# Interface substitutions in a minibinder against a CoA-binding domain protein

The surface this binder covers is largely helical: a patch of alanine, methionine and proline side chains, with lysines and arginines around it and a short stretch of strand to one side. It belongs to a CoA-binding domain-containing protein from Bacillota, and the sequence shown may be just one domain of that protein.

Target sequence: MHPMLQKHVDSGYMKEEHGLYIEQAIEKGETLIISGHRSAGIRPFMAAIMAVVKGKYKTVQVKDEAGCANAKDVDYILVPALTEENCDSLVQAAFNAKNIVTYKETELKYSMMKIMKVQAKQVGDLSKVVNLIECRKINMIPHLINFSRMTYDEKGKVKREDLLTCEEY

The binder has 78 residues and meets the target with its second helix, its third helix and the loop between them.

Starting binder sequence: MSVEELKKEYLSLFEEVAKNFDDEDARHKFRVGWEMIENFEKMDEEDGEDPEDVEEFAKDLIRYFIADIKEYIEKQNQ

The two are predicted to dock like this:
């Protein structure tokens, strides 16, 4: 397992099966969205995932939609900080262009499903897969809780499945 | 080593790569690495963060990126 992911397993932030899932998702070139409150250990965890992606793929970091337009020769767009300035339009533009790694402080699953529905209409790449990684505190300690894996059916409708849910930390 | 000392080492290695090798892909990769280090430091503190744990993570992140540059340089000298 990548050292930066193994560090999170060793600290008890996540289970080994969670780290293996993340590595498989990255190996397949899938989108990863880290979701949780700002107390959920997001900053180190996002940095770890982005380090894995940077080590395997050509990447670019962006802070605005103009940066997404320049992303032709990369495999992933990294959006390392989402604020009100990095609104859903930036996520939409990055996701339309490439697979992405980003964070959303509070993510309702249907918000990302709407972004996927728009991509299906505007670009039509139904092969894309999104993994929403839900993180929160259990007994005041931050942990990875589960994955919401989101895919398209043949009509462009978004399907969602919860995987590897763990609340026993 | 301190975070600042590790950052100085990263920049020194990055400059060595930029001066000694004509490899735009490598320069881009290591520039992205530097941007990731800076973004990590500039992100707002999370509620309940232990500053010592965050500092140790920052050091490990930078050490990993330093090892990546060193491996590249070693391969170029073979």
């Amino acid at each position: 397992m990548h050292p930066m992911l193994q560090k999170h397993v060793d600290s008890g932030y996540m289970k080994e099966e969670h780290g293996l899932y993340i590595e498989q998702a990255i190996e397949k070139g899938e989108t990863l969205i880290i979701s949780g409150h700002r107390s959920a250990g997001i900053r180190p965890f996002m940095a770890a995932i982005m380090a894995v992606v940077k080590g395997k793929y050509k990447t670019v970091q962006v802070k605005d939609e103009a940066g997404c337009a320049n992303a032709k020769d990369v495999d992933y767009i990294l959006v390392p900080a989402l604020t009100e300035e990095n609104c859903d339009s930036l996520v939409q533009a990055a996701f339309n262009a490439k697979n992405i790694v980003t964070y959303k402080e509070t993510e309702l699953k249907y918000s990302m499903m709407k972004i996927m529905k728009v991509q299906a209409k505007q670009v039509g790449d139904l092969s894309k897969v999104v993994n929403l990684i839900e993180c929160r505190k259990i007994n005041m300690i931050p942990h990875l809780i589960n994955f919401s894996r989101m895919t398209y059916d043949e009509k462009g409708k978004v399907k969602r499945e919860d995987l590897l849910t763990c609340e026993e930390y | 080593m301190s975070v600042e000392e590790l950052k100085k080492e990263y920049l020194s290695l990055f400059e060595e790569v930029a001066k000694n090798f004509d490899d735009e892909d490598a320069r881009h990769k290591f520039r992205v690495g530097w941007e990731m280090i800076e973004n990590f430091e500039k992100m707002d503190e999370e509620d309940g963060e232990d500053p010592e744990d965050v500092e140790e993570f920052a050091k490990d992140l930078i050490r990993y990126f330093i090892a990546d540059i060193k491996e590249y340089i070693e391969k170029q000298n073979q």

All structures and effects described here come from computation, with variants judged by interface scores, and none is measured in an experiment. Each trial makes one substitution in the parent sequence, meaning the best design up to that point, and is compared with it.

## Trial 1: glutamate in place of Asn39

Glutamate in place of Asn39, on the binder's second helix, scores about level with the parent sequence and is not kept. The asparagine hydrogen-bonds to target Gln61 and rests against target Pro80. Glutamate retains only the proline contact, which suggests that the hydrogen bond is dispensable.

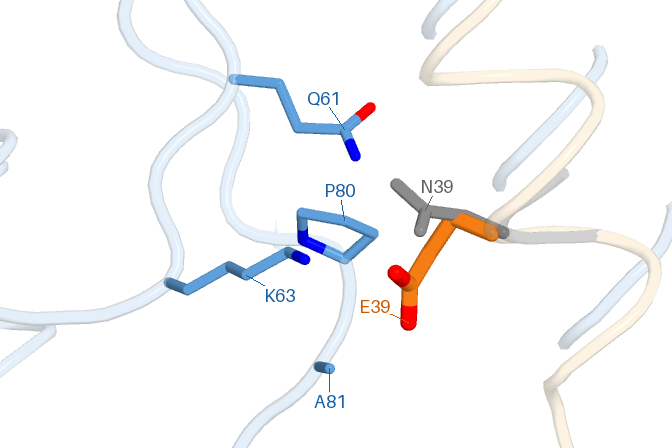
Glutamate (orange) in place of binder Asn39 (gray), with target Gln61, Lys63, Pro80 and Ala81 in blue. Each close-up shows one of several predicted models, with close polar atoms joined by dashes; some don't hold up in repeat predictions, and the text doesn't count them.

## Trial 2: tyrosine in place of Glu35

With tyrosine in place of Glu35, also on the second helix, the binder is inferior by the score, so glutamate stays. Both side chains only graze target Gln61, and the contacts do not explain the difference.

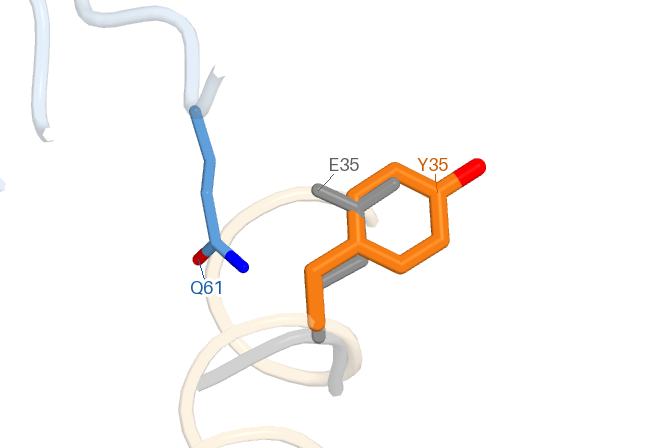
Tyrosine in place of binder Glu35, beside target Gln61.

## Trial 3: tyrosine in place of Phe40

Tyrosine in place of Phe40 scores above the parent sequence and is carried forward. From the binder's second helix, either ring lies against target Arg43, Pro44 and Ala47, and a backbone hydrogen bond to that arginine is present in both models. The added hydroxyl may suit the partly polar surroundings, though no new contact accounts for the gain.

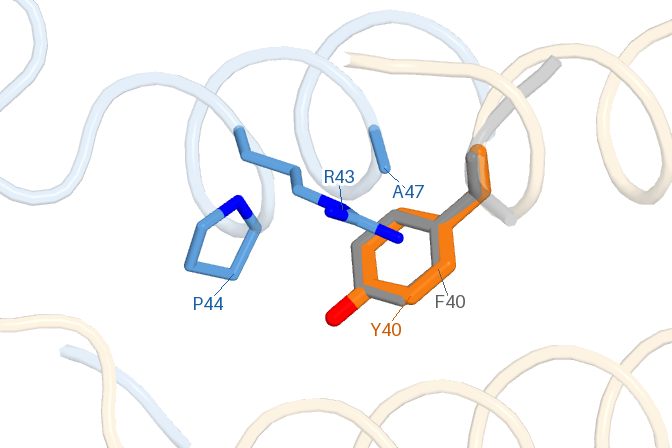
Tyrosine in place of binder Phe40, with target Arg43, Pro44 and Ala47.

## Trial 4: leucine in place of Asn39

Leucine in place of Asn39 scores far below the parent sequence and is dropped. Like glutamate, it touches target Pro80 without bonding to target Gln61. Elsewhere, binder Tyr40 loses its backbone hydrogen bond to target Arg43 and binder Met43 leaves target Met46, while binder Asp47 gains a salt bridge to target Arg38. Since glutamate is tolerated, the likelier cause is a branched, wholly nonpolar side chain unsettling its neighbors.

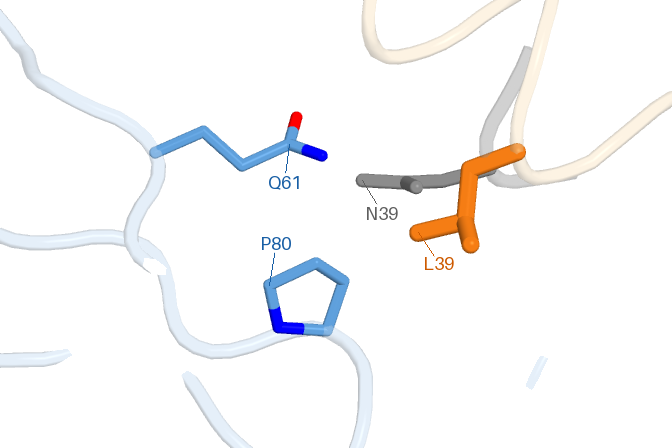
Leucine in place of binder Asn39, with target Gln61 and Pro80.

## Trial 5: isoleucine in place of Met36

Isoleucine in place of Met36 is superior by the score and joins the parent sequence. On the second helix, methionine lies against target Met50, Ala51 and Lys54; isoleucine exchanges the Ala51 contact for one with target Ala47. Binder Phe65 also loses touch with target Lys54. A compact, less flexible hydrophobic side chain may fit this face of the target helix more snugly.

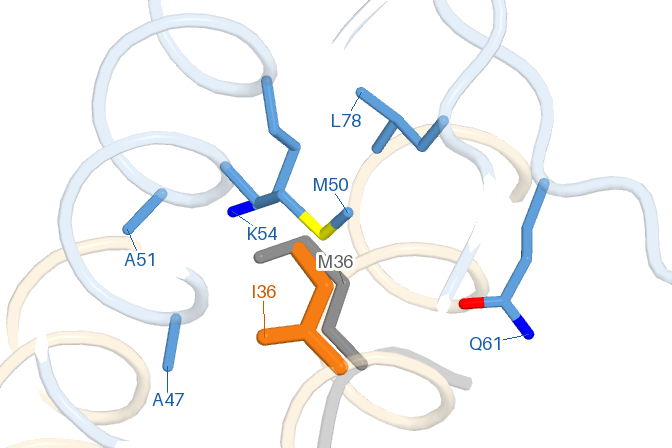
Isoleucine in place of binder Met36, with target residues including Ala47, Met50, Ala51 and Lys54.

## Trial 6: phenylalanine in place of Asp60

On the third helix, phenylalanine in place of Asp60 scores above the parent sequence and is retained. The aspartate forms a salt bridge with target Lys7, whereas the ring spreads across target Pro3, Met4 and Lys7. Binder His28 and Met43 pick up target Val60 and Ile42 respectively, and binder Phe57 gives up target Met4. Covering this nonpolar surface is probably worth more than the ion pair.

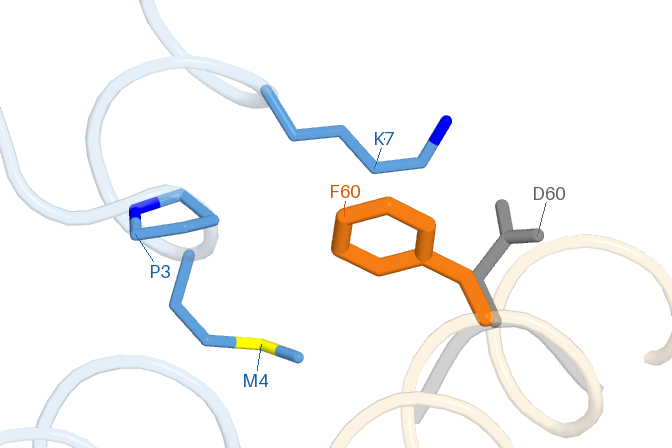
Phenylalanine in place of binder Asp60, with target Pro3, Met4 and Lys7.

## Trial 7: proline in place of Asp68

Proline in place of Asp68 is far inferior by the score and is discarded. The salt bridge to target Lys54 disappears, and proline finds no lasting partner. Binder Lys29 also comes off that lysine and binder Met43 off target Ile42, although binder Glu46 gains target Gly41. Because proline lacks a backbone amide hydrogen, it may distort the third helix as well.

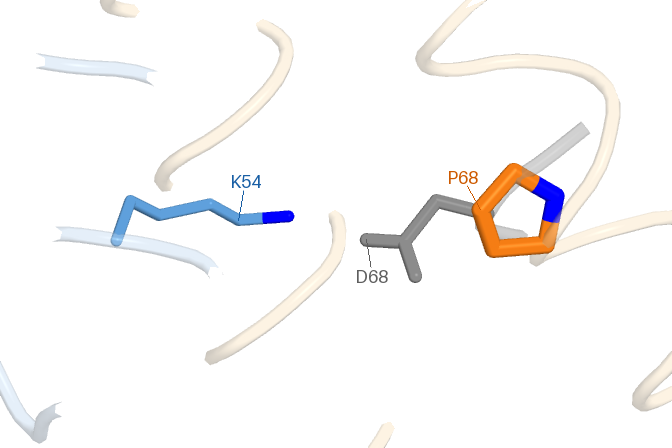
Proline in place of binder Asp68, near target Lys54.

## Trial 8: glutamate in place of Leu61

The variant with glutamate in place of Leu61 scores far below the parent sequence, which keeps its leucine. That third-helix residue sits against target Met4. The variant yields no reliable binding arrangement, so its contacts cannot be read, but burying a charge against nonpolar surface is a plausible cause.

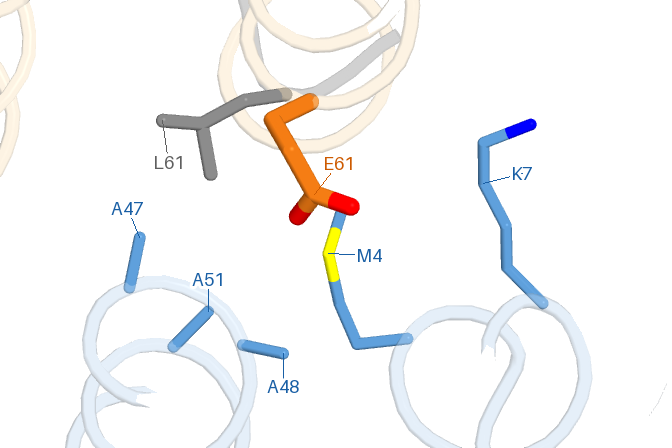
Glutamate in place of binder Leu61, overlaid on the parent's pose, with target Met4, Lys7, Ala47, Ala48 and Ala51.

## Trial 9: tyrosine in place of Asn39

Tyrosine in place of Asn39 roughly ties with the parent sequence and is not adopted. It trades the hydrogen bond to target Gln61 for a backbone hydrogen bond to target Arg43 and contact with target Arg43, Met46, Met50 and Pro80. Binder Asp44, Asp47 and Glu56 gain salt bridges, while binder Glu49 loses its own and binder Met43 leaves target Ile42. A busier interface need not score higher.

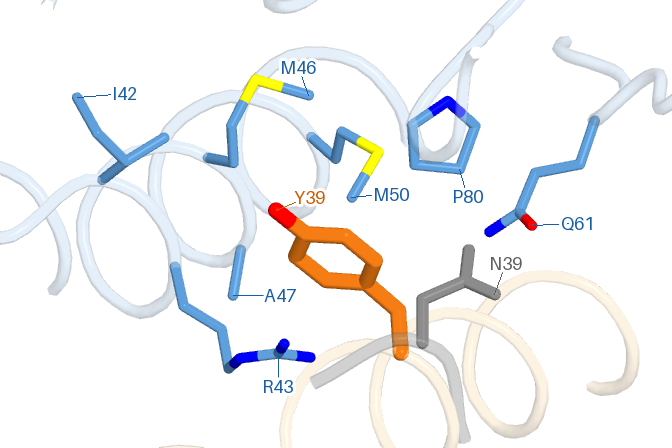
Tyrosine in place of binder Asn39, with target residues including Arg43, Met46, Met50, Gln61 and Pro80.

## Trial 10: valine in place of Glu35

By the score, valine in place of Glu35 is far inferior, and glutamate remains. In the current parent sequence, the glutamate leans on target Gln61. Valine makes no stable contact, the binder shifts, and binder His28 and Tyr40 lose target Val60 and Ala47 respectively. Since tyrosine also scores lower, this position may prefer a flexible, charged side chain that favors a helix.

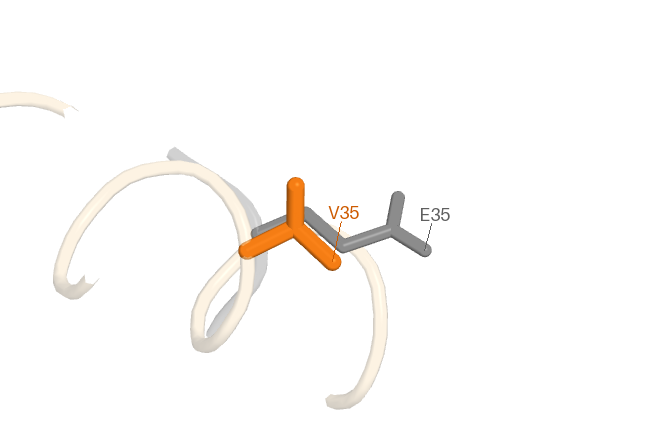
Valine in place of binder Glu35, with the parent binder overlaid on the new pose.

## Trial 11: threonine in place of Val32

Threonine in place of Val32, on the second helix, scores below the parent sequence and is set aside. Both residues touch target Lys54, but binder Glu35 loses its contact with target Gln61. The two side chains are similar in shape, so the cost may come from putting a hydroxyl where a methyl better suits the lysine's hydrocarbon stem.

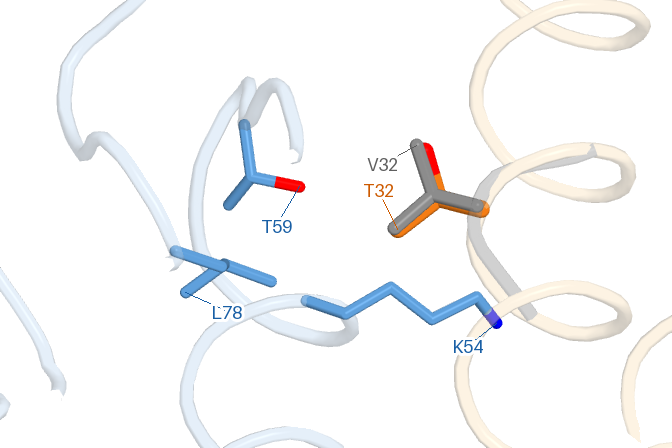
Threonine in place of binder Val32, with target Lys54, Thr59 and Leu78.

## Trial 12: valine in place of His28

Valine in place of His28 leaves the score about the same, and the parent sequence stands. From the second helix, histidine hydrogen-bonds to the backbone of target Thr59 and touches target Val60. Valine merely brushes that threonine, so these strand contacts appear to contribute little.

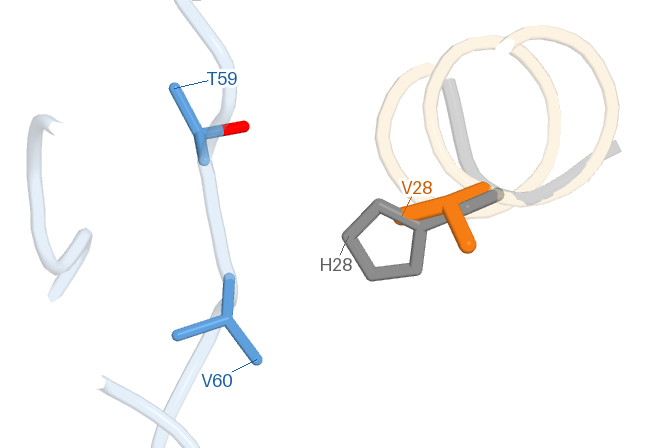
Valine in place of binder His28, with target Thr59 and Val60.

## Trial 13: asparagine in place of Phe57

Asparagine in place of Phe57 scores far below the parent sequence and is rejected. The third-helix ring nestles against target Lys7, His8 and Pro44, and without it the binder cannot be placed with confidence. A small polar amide presumably cannot fill the space between these two helical segments of the target.

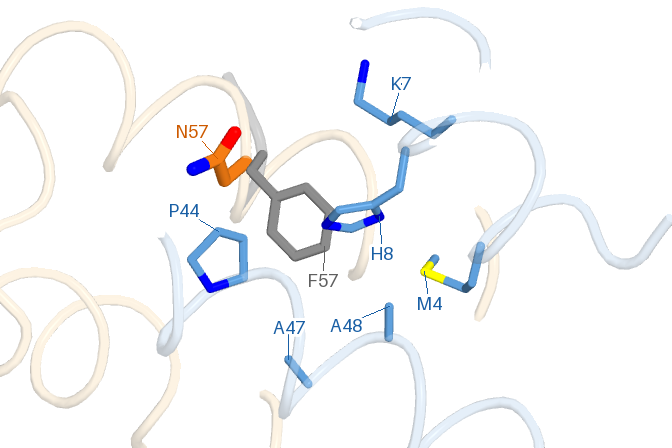
Asparagine in place of binder Phe57, overlaid on the parent's pose, with target residues including Lys7, His8 and Pro44.

## Trial 14: glutamate in place of Asp25

Glutamate in place of Asp25 scores on a par with the parent sequence, so aspartate stays on the second helix. Its salt bridge to target Lys58 dwindles to a glancing contact with the longer side chain, and binder His28 loses target Val60. Neither interaction seems essential.

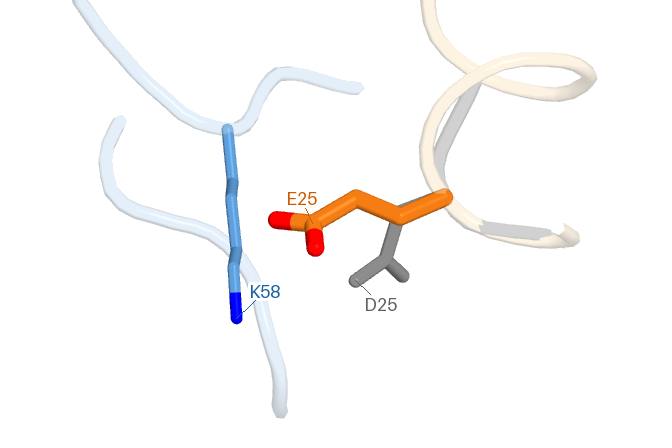
Glutamate in place of binder Asp25, near target Lys58.

## Trial 15: glutamate in place of Phe60

With glutamate in place of Phe60, the design is inferior by the score, and phenylalanine is kept. Glutamate restores a salt bridge to target Lys7 but no longer covers target Pro3 and Met4, and binder Glu35 slips off target Gln61. Both acidic residues now rank below the ring, supporting the inference that nonpolar coverage matters more here than charge pairing.

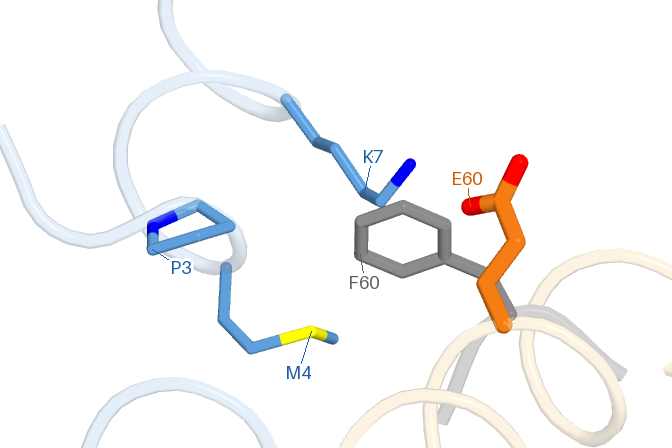
Glutamate in place of binder Phe60, with target Pro3, Met4 and Lys7.

## The resulting design and what this target wants

The best design of the series carries isoleucine in place of Met36, tyrosine in place of Phe40 and phenylalanine in place of Asp60. It scores far above the starting design, and its interface is predicted with confidence.

Final binder sequence: MSVEELKKEYLSLFEEVAKNFDDEDARHKFRVGWEIIENYEKMDEEDGEDPEDVEEFAKFLIRYFIADIKEYIEKQNQ

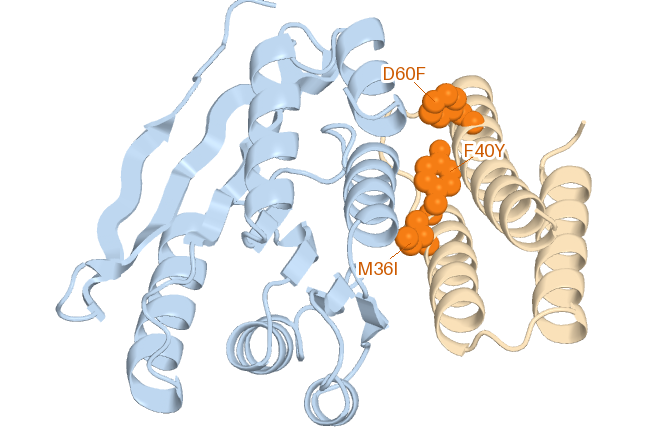
The whole final complex, with the target in pale blue, the binder in pale orange and the side chains that differ from the start as orange spheres.

The predictions favor a largely hydrophobic face built from both contacting helices. On the binder's third helix, that means aromatic rings at positions 57 and 60 and leucine at 61, together covering target Pro3, Met4, Lys7, His8 and Pro44. On its second helix, they favor compact nonpolar residues at 32 and 36 and tyrosine at 40, laid along the target helix from Arg43 to Lys54.

Around that face, the predictions support keeping binder Glu35 near target Gln61 and binder Asp68 paired with target Lys54, although proline, the only alternative tried at 68, cannot separate charge from backbone effects. Binder position 39 accepts asparagine, glutamate or tyrosine, each bearing a polar group, and positions 25 and 28 tolerate the substitutions tried.

What the predictions disfavor in the binder is a charged or small polar residue in the hydrophobic face, leucine at 39, tyrosine or valine at 35, and proline at 68 in the third helix.